Design review of a minibinder against a Flavobacteriales DUF3781 domain-containing protein

The binder covered a broad surface of its target, a DUF3781 domain-containing protein from Flavobacteriales: the face of a small sheet, an adjoining loop, a helix carrying basic side chains and another helix near the C terminus. All structures and outcomes here were computed rather than measured, so each verdict on binding is a prediction from a modeled interface.

Target sequence: MNIDKTKILNNICYTELVYNRINKKLKSNLTKSEIETMLFDIINETREKFFQKIGKNFYISNTENNIRITINSYTYRIITVDRITKIENKLIKDK

Starting binder, 76 residues: MSLKEKIEAVKKEMEEQFDKFDDKMQKLEKKGAKDPKVFKEMKKENDKYEKKQNKLFARLLELQAELKEEEKKKNQ

Structure prediction before any mutation:
């Protein structure tokens, strides 16, 4: 089953706690609006072949920005982000 | 075990670890987000979950790359 990028982009939502978690993980100091714009743009530019549904979550791997985004597939809530290591980045690009 | 079976086993473990984490977080939220002790425990559980998920995802990527290489050899 193909994961629908447009549905994800139209329904992304955030909890209050996730913004500080995202800044901590990325070692950044972005505002809530800047985080929302950044993640929207990253998801939009990521090809759907790099989306995986595992259990209840979508995992979106973006090699250009070295970010993996975890989104709940039922609520479209951003769960977390993670940096992708250089080794992981090579593995993803070879897919 | 085949590469496809190993991949599915990792995905199942990732699903199980998320479900456990999600259940713990829901229970902590019910205890009260206002309690500093509860908030500290939520952060601890989140850090543990992220460490385990990052490890599992790295293994998943390794297996998926191996499977793709195996499939390339079959198509030559």
């Amino acid at each position: 089953m193909n994961i629908d990028k447009t549905k994800i982009l139209n329904n992304i939502c955030y909890t209050e706690l996730v913004y500080n978690r995202i800044n901590k993980k990325l070692k950044s100091n972005l505002t809530k609006s800047e985080i929302e714009t950044m993640l929207f743009d990253i998801i939009n530019e990521t090809r759907e072949k790099f989306f995986q549904k595992i259990g209840k979550n979508f995992y979106i791997s973006n090699t250009e920005n070295n970010i993996r985004i975890t989104i709940n597939s039922y609520t479209y809530r951003i769960i977390t982000v993670d940096r992708i290591t250089k080794i992981e980045n090579k593995l993803i690009k070879d897919k | 075990m085949s590469l496809k079976e190993k991949i599915e086993a990792v995905k199942k473990e990732m699903e199980e670890q998320f479900d456990k984490f999600d259940d713990k977080m829901q229970k902590l939220e019910k205890k009260g987000a206002k309690d500093p002790k509860v908030f500290k425990e939520m952060k601890k559980e989140n850090d543990k979950y992220e460490k385990k998920q990052n490890k599992l995802f790295a293994r998943l990527l390794e297996l998926q790359a191996e499977l793709k290489e195996e499939e390339k050899k079959k198509n030559q």

On the binder's first helix, Lys11, Met14, Glu15 and Phe18 lay along the target's Ile54, Gly55, Asn57 and Tyr59, while Asp19 paired with target Lys56. The second helix ran from Phe39, against target Leu17, through Glu50, Asn54 and Phe57 in the middle of the site, to Leu61 and Lys68 at the target's C-terminal end. Each design made swaps in the best binder so far, called the parent.

The first design put glutamate in place of Phe57, methionine in place of Glu62 and phenylalanine in place of Ala65. It came out far behind in the prediction and could not be placed reliably on the target. In the parent, Phe57 rested against target Tyr59 and Arg68, and the other two residues against target Leu91. Exchanging a packed ring for a charge may have been costly, though the swaps were not tested separately.

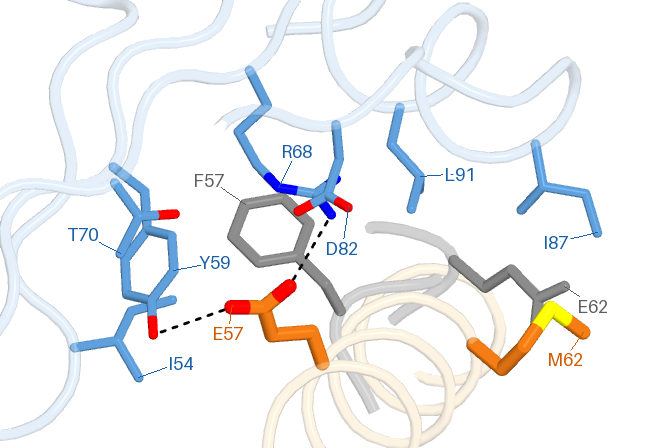
Glutamate in place of Phe57 and methionine in place of Glu62, with old side chains gray, new ones orange and target residues, including Tyr59, Arg68 and Leu91, blue. The close-ups each come from a single predicted structure, whose polar contacts are dashed; the text goes by what most predictions agree on, which may be fewer bonds.

With tyrosine in place of Phe39, glutamate in place of Lys43 and isoleucine in place of Glu62, the next design outperformed the parent in silico. Binder Lys43 had sat near the like charge of target Lys24, whereas glutamate lightly touched both that lysine and target Arg21. Tyr39 kept the packing against target Leu17, and Ile62 only grazed target Leu91. Relief of charge repulsion was a plausible but unisolated cause. All three swaps were carried forward.

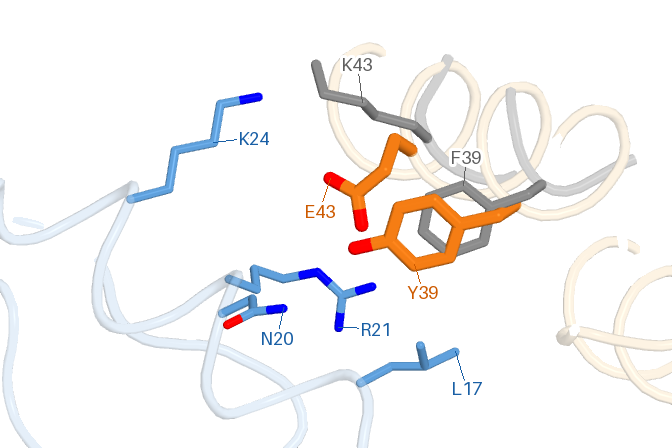
Glutamate in place of Lys43 and tyrosine in place of Phe39, with target Leu17, Arg21 and Lys24.

Isoleucine in place of Met14, histidine in place of Asn54 and glutamine in place of Phe57 together had a negative predicted effect. Ile14 still lay against target Ile54 and Tyr59. His54 traded hydrogen bonds with target Arg68 and Asp82 for contact with target Thr85 and a hydrogen bond to Glu88, while Gln57 kept target Arg68 but lost Tyr59. Either of these central changes could have contributed.

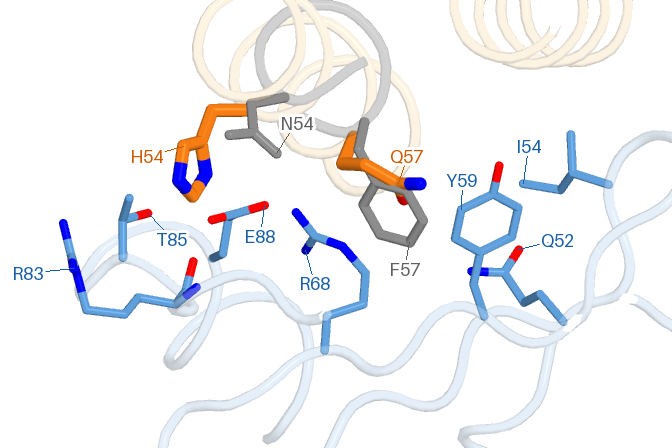
Glutamine in place of Phe57 and histidine in place of Asn54, with target Tyr59, Arg68, Thr85 and Glu88.

Tyrosine in place of Ile62 came out about level with the parent. The ring only brushed target Leu91, as isoleucine had, suggesting a peripheral position with little to bury. Binder Ala58 gained contact with target Glu88, but the swap was not kept.

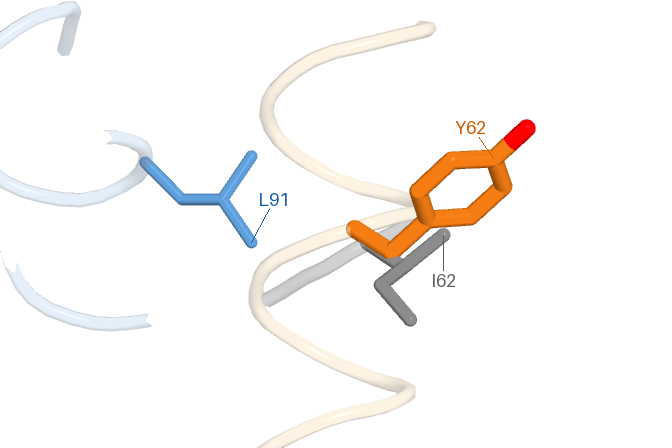
Tyrosine in place of Ile62, beside target Leu91.

A design with glutamine in place of Asp19, proline in place of Leu60 and alanine in place of Ile62 underperformed severely in silico. No dependable bound arrangement emerged. Asp19 had formed a salt bridge with target Lys56, while Leu60 and Ile62 had hardly reached the target. Proline lacks the backbone amide hydrogen that a helix relies on, so distortion of the binder's second helix was a reasonable suspicion.

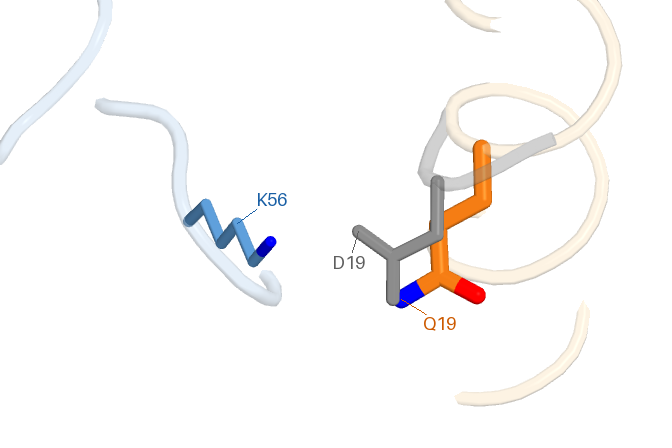
Glutamine in place of Asp19, beside target Lys56.

For tyrosine in place of Glu50, the predicted effect was negative. Tyrosine packed against target Arg21, Lys25 and Thr80 and preserved the hydrogen bond to that threonine, but it could not form glutamate's salt bridge with the lysine. Binder Tyr39 also lost its packing against target Leu17. Extra surface contact apparently did not compensate for removing a negative charge beside the basic helix.

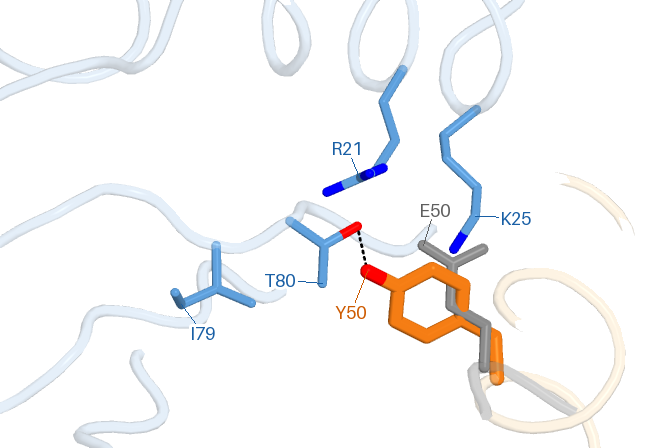
Tyrosine in place of Glu50, with target Arg21, Lys25, Ile79 and Thr80.

Leucine in place of Asp47 left the prediction essentially unchanged. The salt bridge to target Lys24 disappeared and leucine found no lasting partner, while binder Phe18 gained contact with target Ile79. Either that bridge was worth little or the new packing offset its loss. The parent kept Asp47.

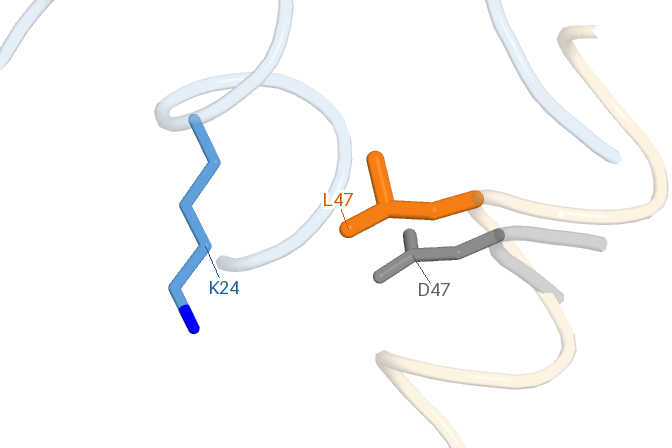
Leucine in place of Asp47, with target Lys24.

Tryptophan in place of Tyr49 came out ahead in the prediction. Tyrosine had only skimmed target Asn57 and Tyr59, whereas the larger indole settled against target Ile79 and Thr80. Binder Phe18 also reached target Ile79, and binder Asp47 and Glu50 gained salt bridges to target Arg21. This single swap probably filled space over the sheet and helped seat the neighboring acids. The design became the parent.

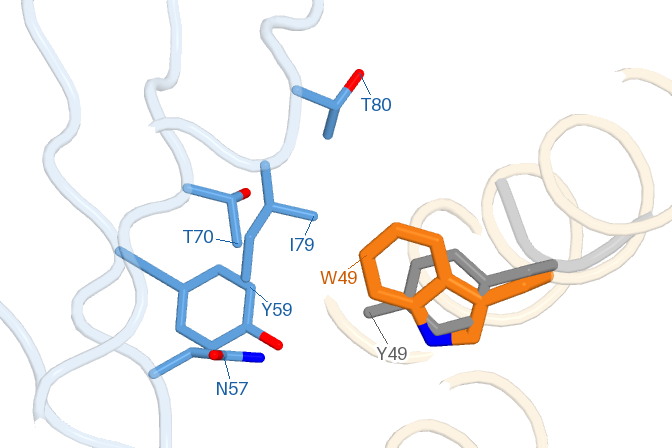
Tryptophan in place of Tyr49, with target Asn57, Tyr59, Ile79 and Thr80.

With tryptophan in place of Phe18, the binder roughly matched the parent in silico. The new ring retained target Asn57 and Ile79 and added Lys56. Binder Glu15 gained a salt bridge to that lysine, and binder Phe57 reached target Ile54. These additional contacts brought no predicted advantage, and the swap was dropped.

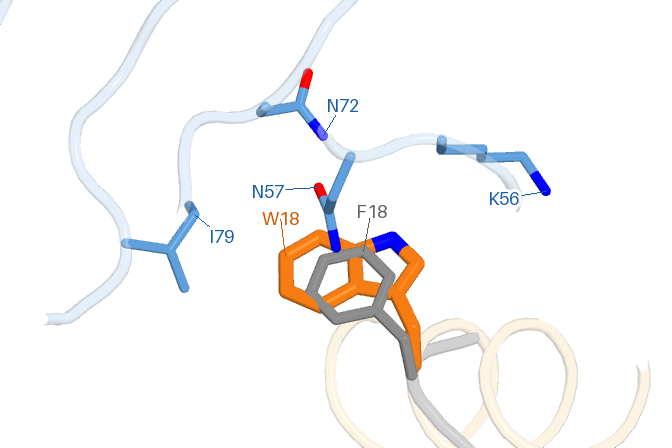
Tryptophan in place of Phe18, with target Lys56, Asn57 and Ile79.

Aspartate in place of Glu29, arginine in place of Tyr39 and isoleucine in place of Glu50 put the next design behind in the prediction. Position 29 had no persistent target contact either way, and Arg39 gave up target Leu17. Ile50 still packed against target Lys25 and Thr80, but without glutamate's salt bridges or hydrogen bond. Binder Glu43 and Asp47 lost salt bridges too. Poorer charge pairing would agree with the earlier tyrosine at position 50, although the arginine may have shared the blame.

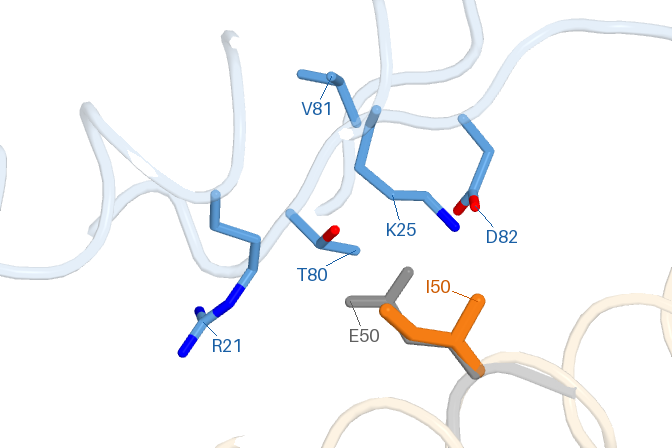
Isoleucine in place of Glu50, with target Arg21, Lys25, Thr80 and Asp82.

The combination of tyrosine in place of Phe18, leucine in place of Ala33 and phenylalanine in place of Met42 had a neutral predicted effect. Leu33, in the binder's loop, and Phe42, on its second helix, both turned glancing contact with target Leu17 into packing. Tyr18 gained target Lys56 but lost Ile79. The changes may have canceled or each been minor, and none was retained.

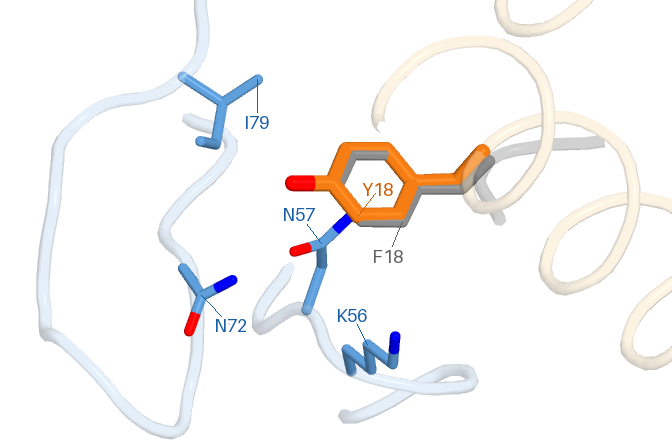
Tyrosine in place of Phe18, with target Lys56, Asn57 and Ile79.

Given leucine in place of Glu15, glutamine in place of Asp19 and histidine in place of Trp49, the binder fell far behind in the prediction. Leu15 stayed against target Gly55, but Gln19 lost the salt bridge to target Lys56, and His49 no longer held target Ile79 and Thr80. Binder Glu43 and Glu50 also lost their bridges to target Arg21. Given tryptophan's earlier gain, the smaller, more polar ring at position 49 was the leading suspect.

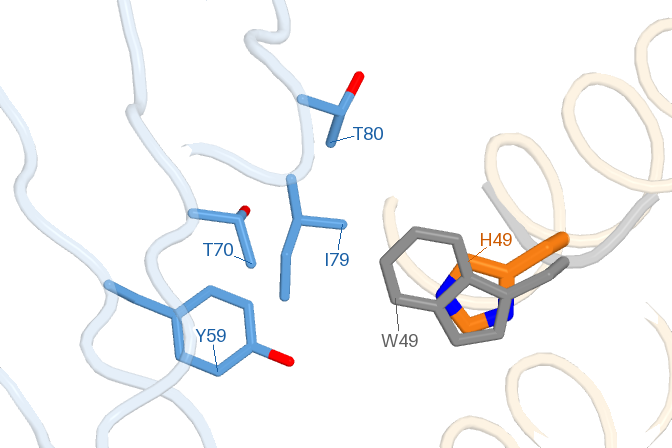
Histidine in place of Trp49, with target Tyr59, Thr70, Ile79 and Thr80.

Isoleucine in place of Lys52 made no appreciable difference in silico. Neither side chain at this second-helix position engaged the target consistently, which probably explained the result.

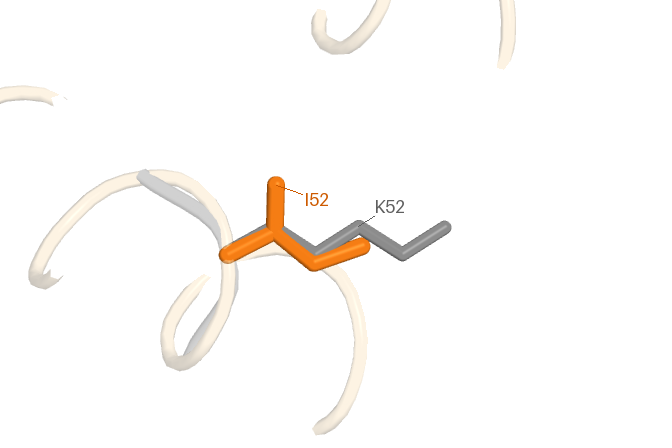
Isoleucine in place of binder Lys52, with no target residue near enough to be drawn.

Threonine in place of Phe18 underperformed the parent in silico. The small polar side chain formed a hydrogen bond to target Tyr59 but surrendered the packing against target Asn57 and Ile79. Binder Phe21 gained contact with target Ile79 and Thr80, and binder Asp22 paired with target Arg77, while binder Glu43 and Asp47 lost salt bridges to the basic helix. Since tryptophan and tyrosine had been tolerated, an aromatic ring here seemed to help position the wider interface.

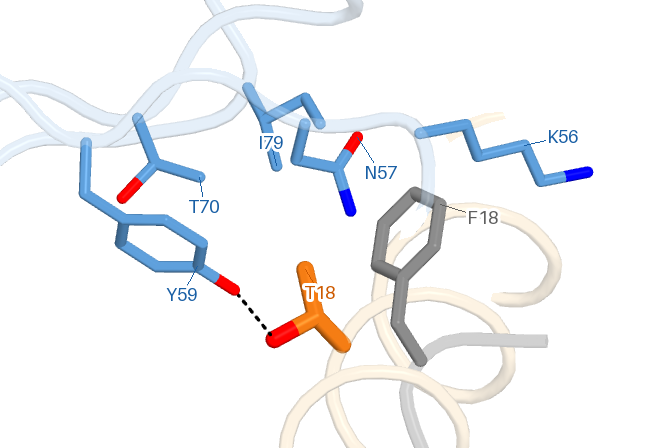
Threonine in place of Phe18, with target Asn57, Tyr59 and Ile79.

For asparagine in place of Asp19, the predicted effect was negligible. The salt bridge with target Lys56 dwindled to a faint contact, so it appeared dispensable. Its loss was therefore an unlikely explanation for the large setbacks in the designs carrying Gln19. The parent stayed as it was.

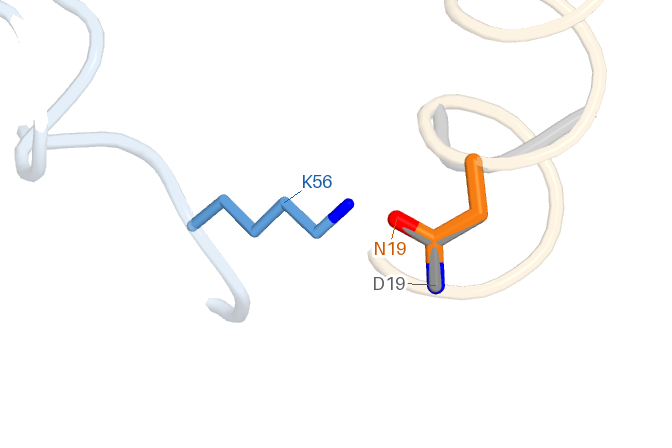
Asparagine in place of Asp19, beside target Lys56.

A design with threonine in place of Glu29, phenylalanine in place of Tyr39 and leucine in place of Asn54 came out about even in the prediction and was not adopted. Thr29 found no regular partner, and Phe39 covered target Leu17 as tyrosine had. Leu54 lost the hydrogen bonds to target Arg68 and Asp82 but packed against the latter. Binder Gln53 gained hydrogen bonds to target Thr70 and Asp82, and Glu50 packed against target Arg21, possibly compensating.

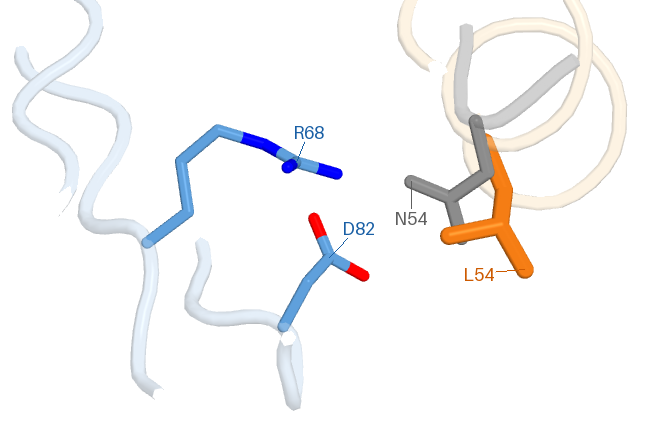
Leucine in place of Asn54, with target Arg68 and Asp82.

Leucine in place of Lys11, tryptophan in place of Asn46 and glutamate in place of Phe57 had a strongly negative predicted effect. The binder's position became too uncertain to assign contacts. In the parent, Lys11 lay against target Ile54, Asn46 hydrogen-bonded to target Arg21, and Phe57 covered target Tyr59 and Arg68. Both designs containing Glu57 ended this way, which cast suspicion on that swap, although a bulky Trp46 or the loss of Lys11 could also have mattered.

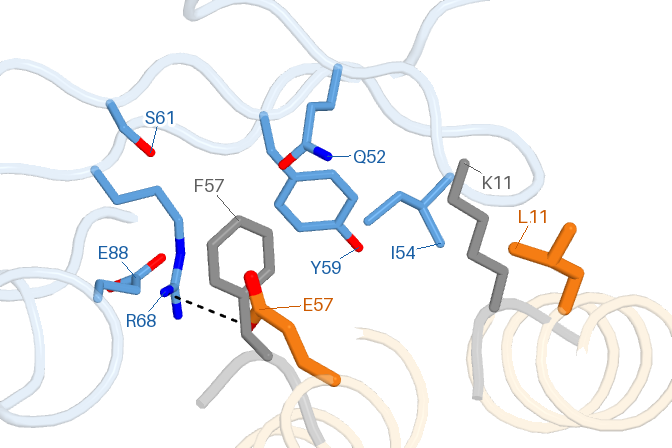
Glutamate in place of Phe57 and leucine in place of Lys11, with target Ile54, Tyr59 and Arg68.

The best design overall was the one that introduced Trp49 into the parent already carrying Tyr39, Glu43 and Ile62. It far outperformed the starting binder in silico, and its interface was modeled with confidence.

Final binder: MSLKEKIEAVKKEMEEQFDKFDDKMQKLEKKGAKDPKVYKEMEKENDKWEKKQNKLFARLLILQAELKEEEKKKNQ

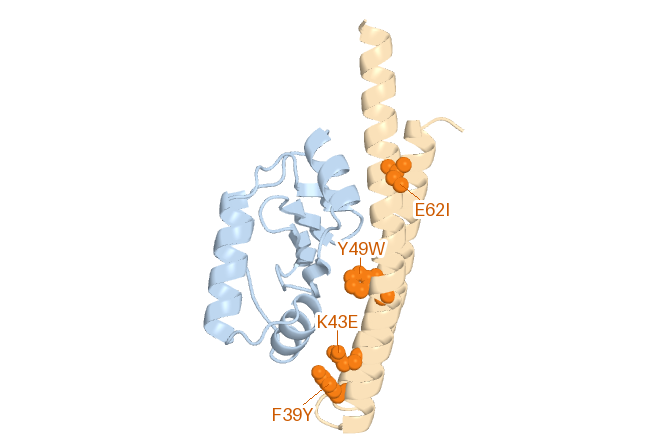
The whole final complex, with the target pale blue, the binder pale orange and the side chains that differ from the start as orange spheres.

The predictions favored aromatic side chains over the target's sheet and acidic ones along its basic helix. Single swaps gave the clearest support for tryptophan at binder position 49, against target Ile79 and Thr80, an aromatic ring at 18, against target Asn57, and glutamate at 50, paired with target Arg21 and Lys25. Combined swaps suggested keeping phenylalanine at 57, over target Tyr59 and Arg68, and glutamate at 43, which bridged target Arg21 and Lys24 in the final model. Either phenylalanine or tyrosine at 39 covered target Leu17. Binder Leu61, Gln64 and Lys68 contacted the far end of the site but were never varied.

The predictions were largely indifferent to losing the salt bridge from binder Asp19 or, before Trp49 was added, Asp47, and to extra bulk at 18 or 62. They disfavored removing the charge at 50 or the ring at 18, and the largest setbacks came in combinations containing glutamate at 57, histidine at 49 or proline within the second helix.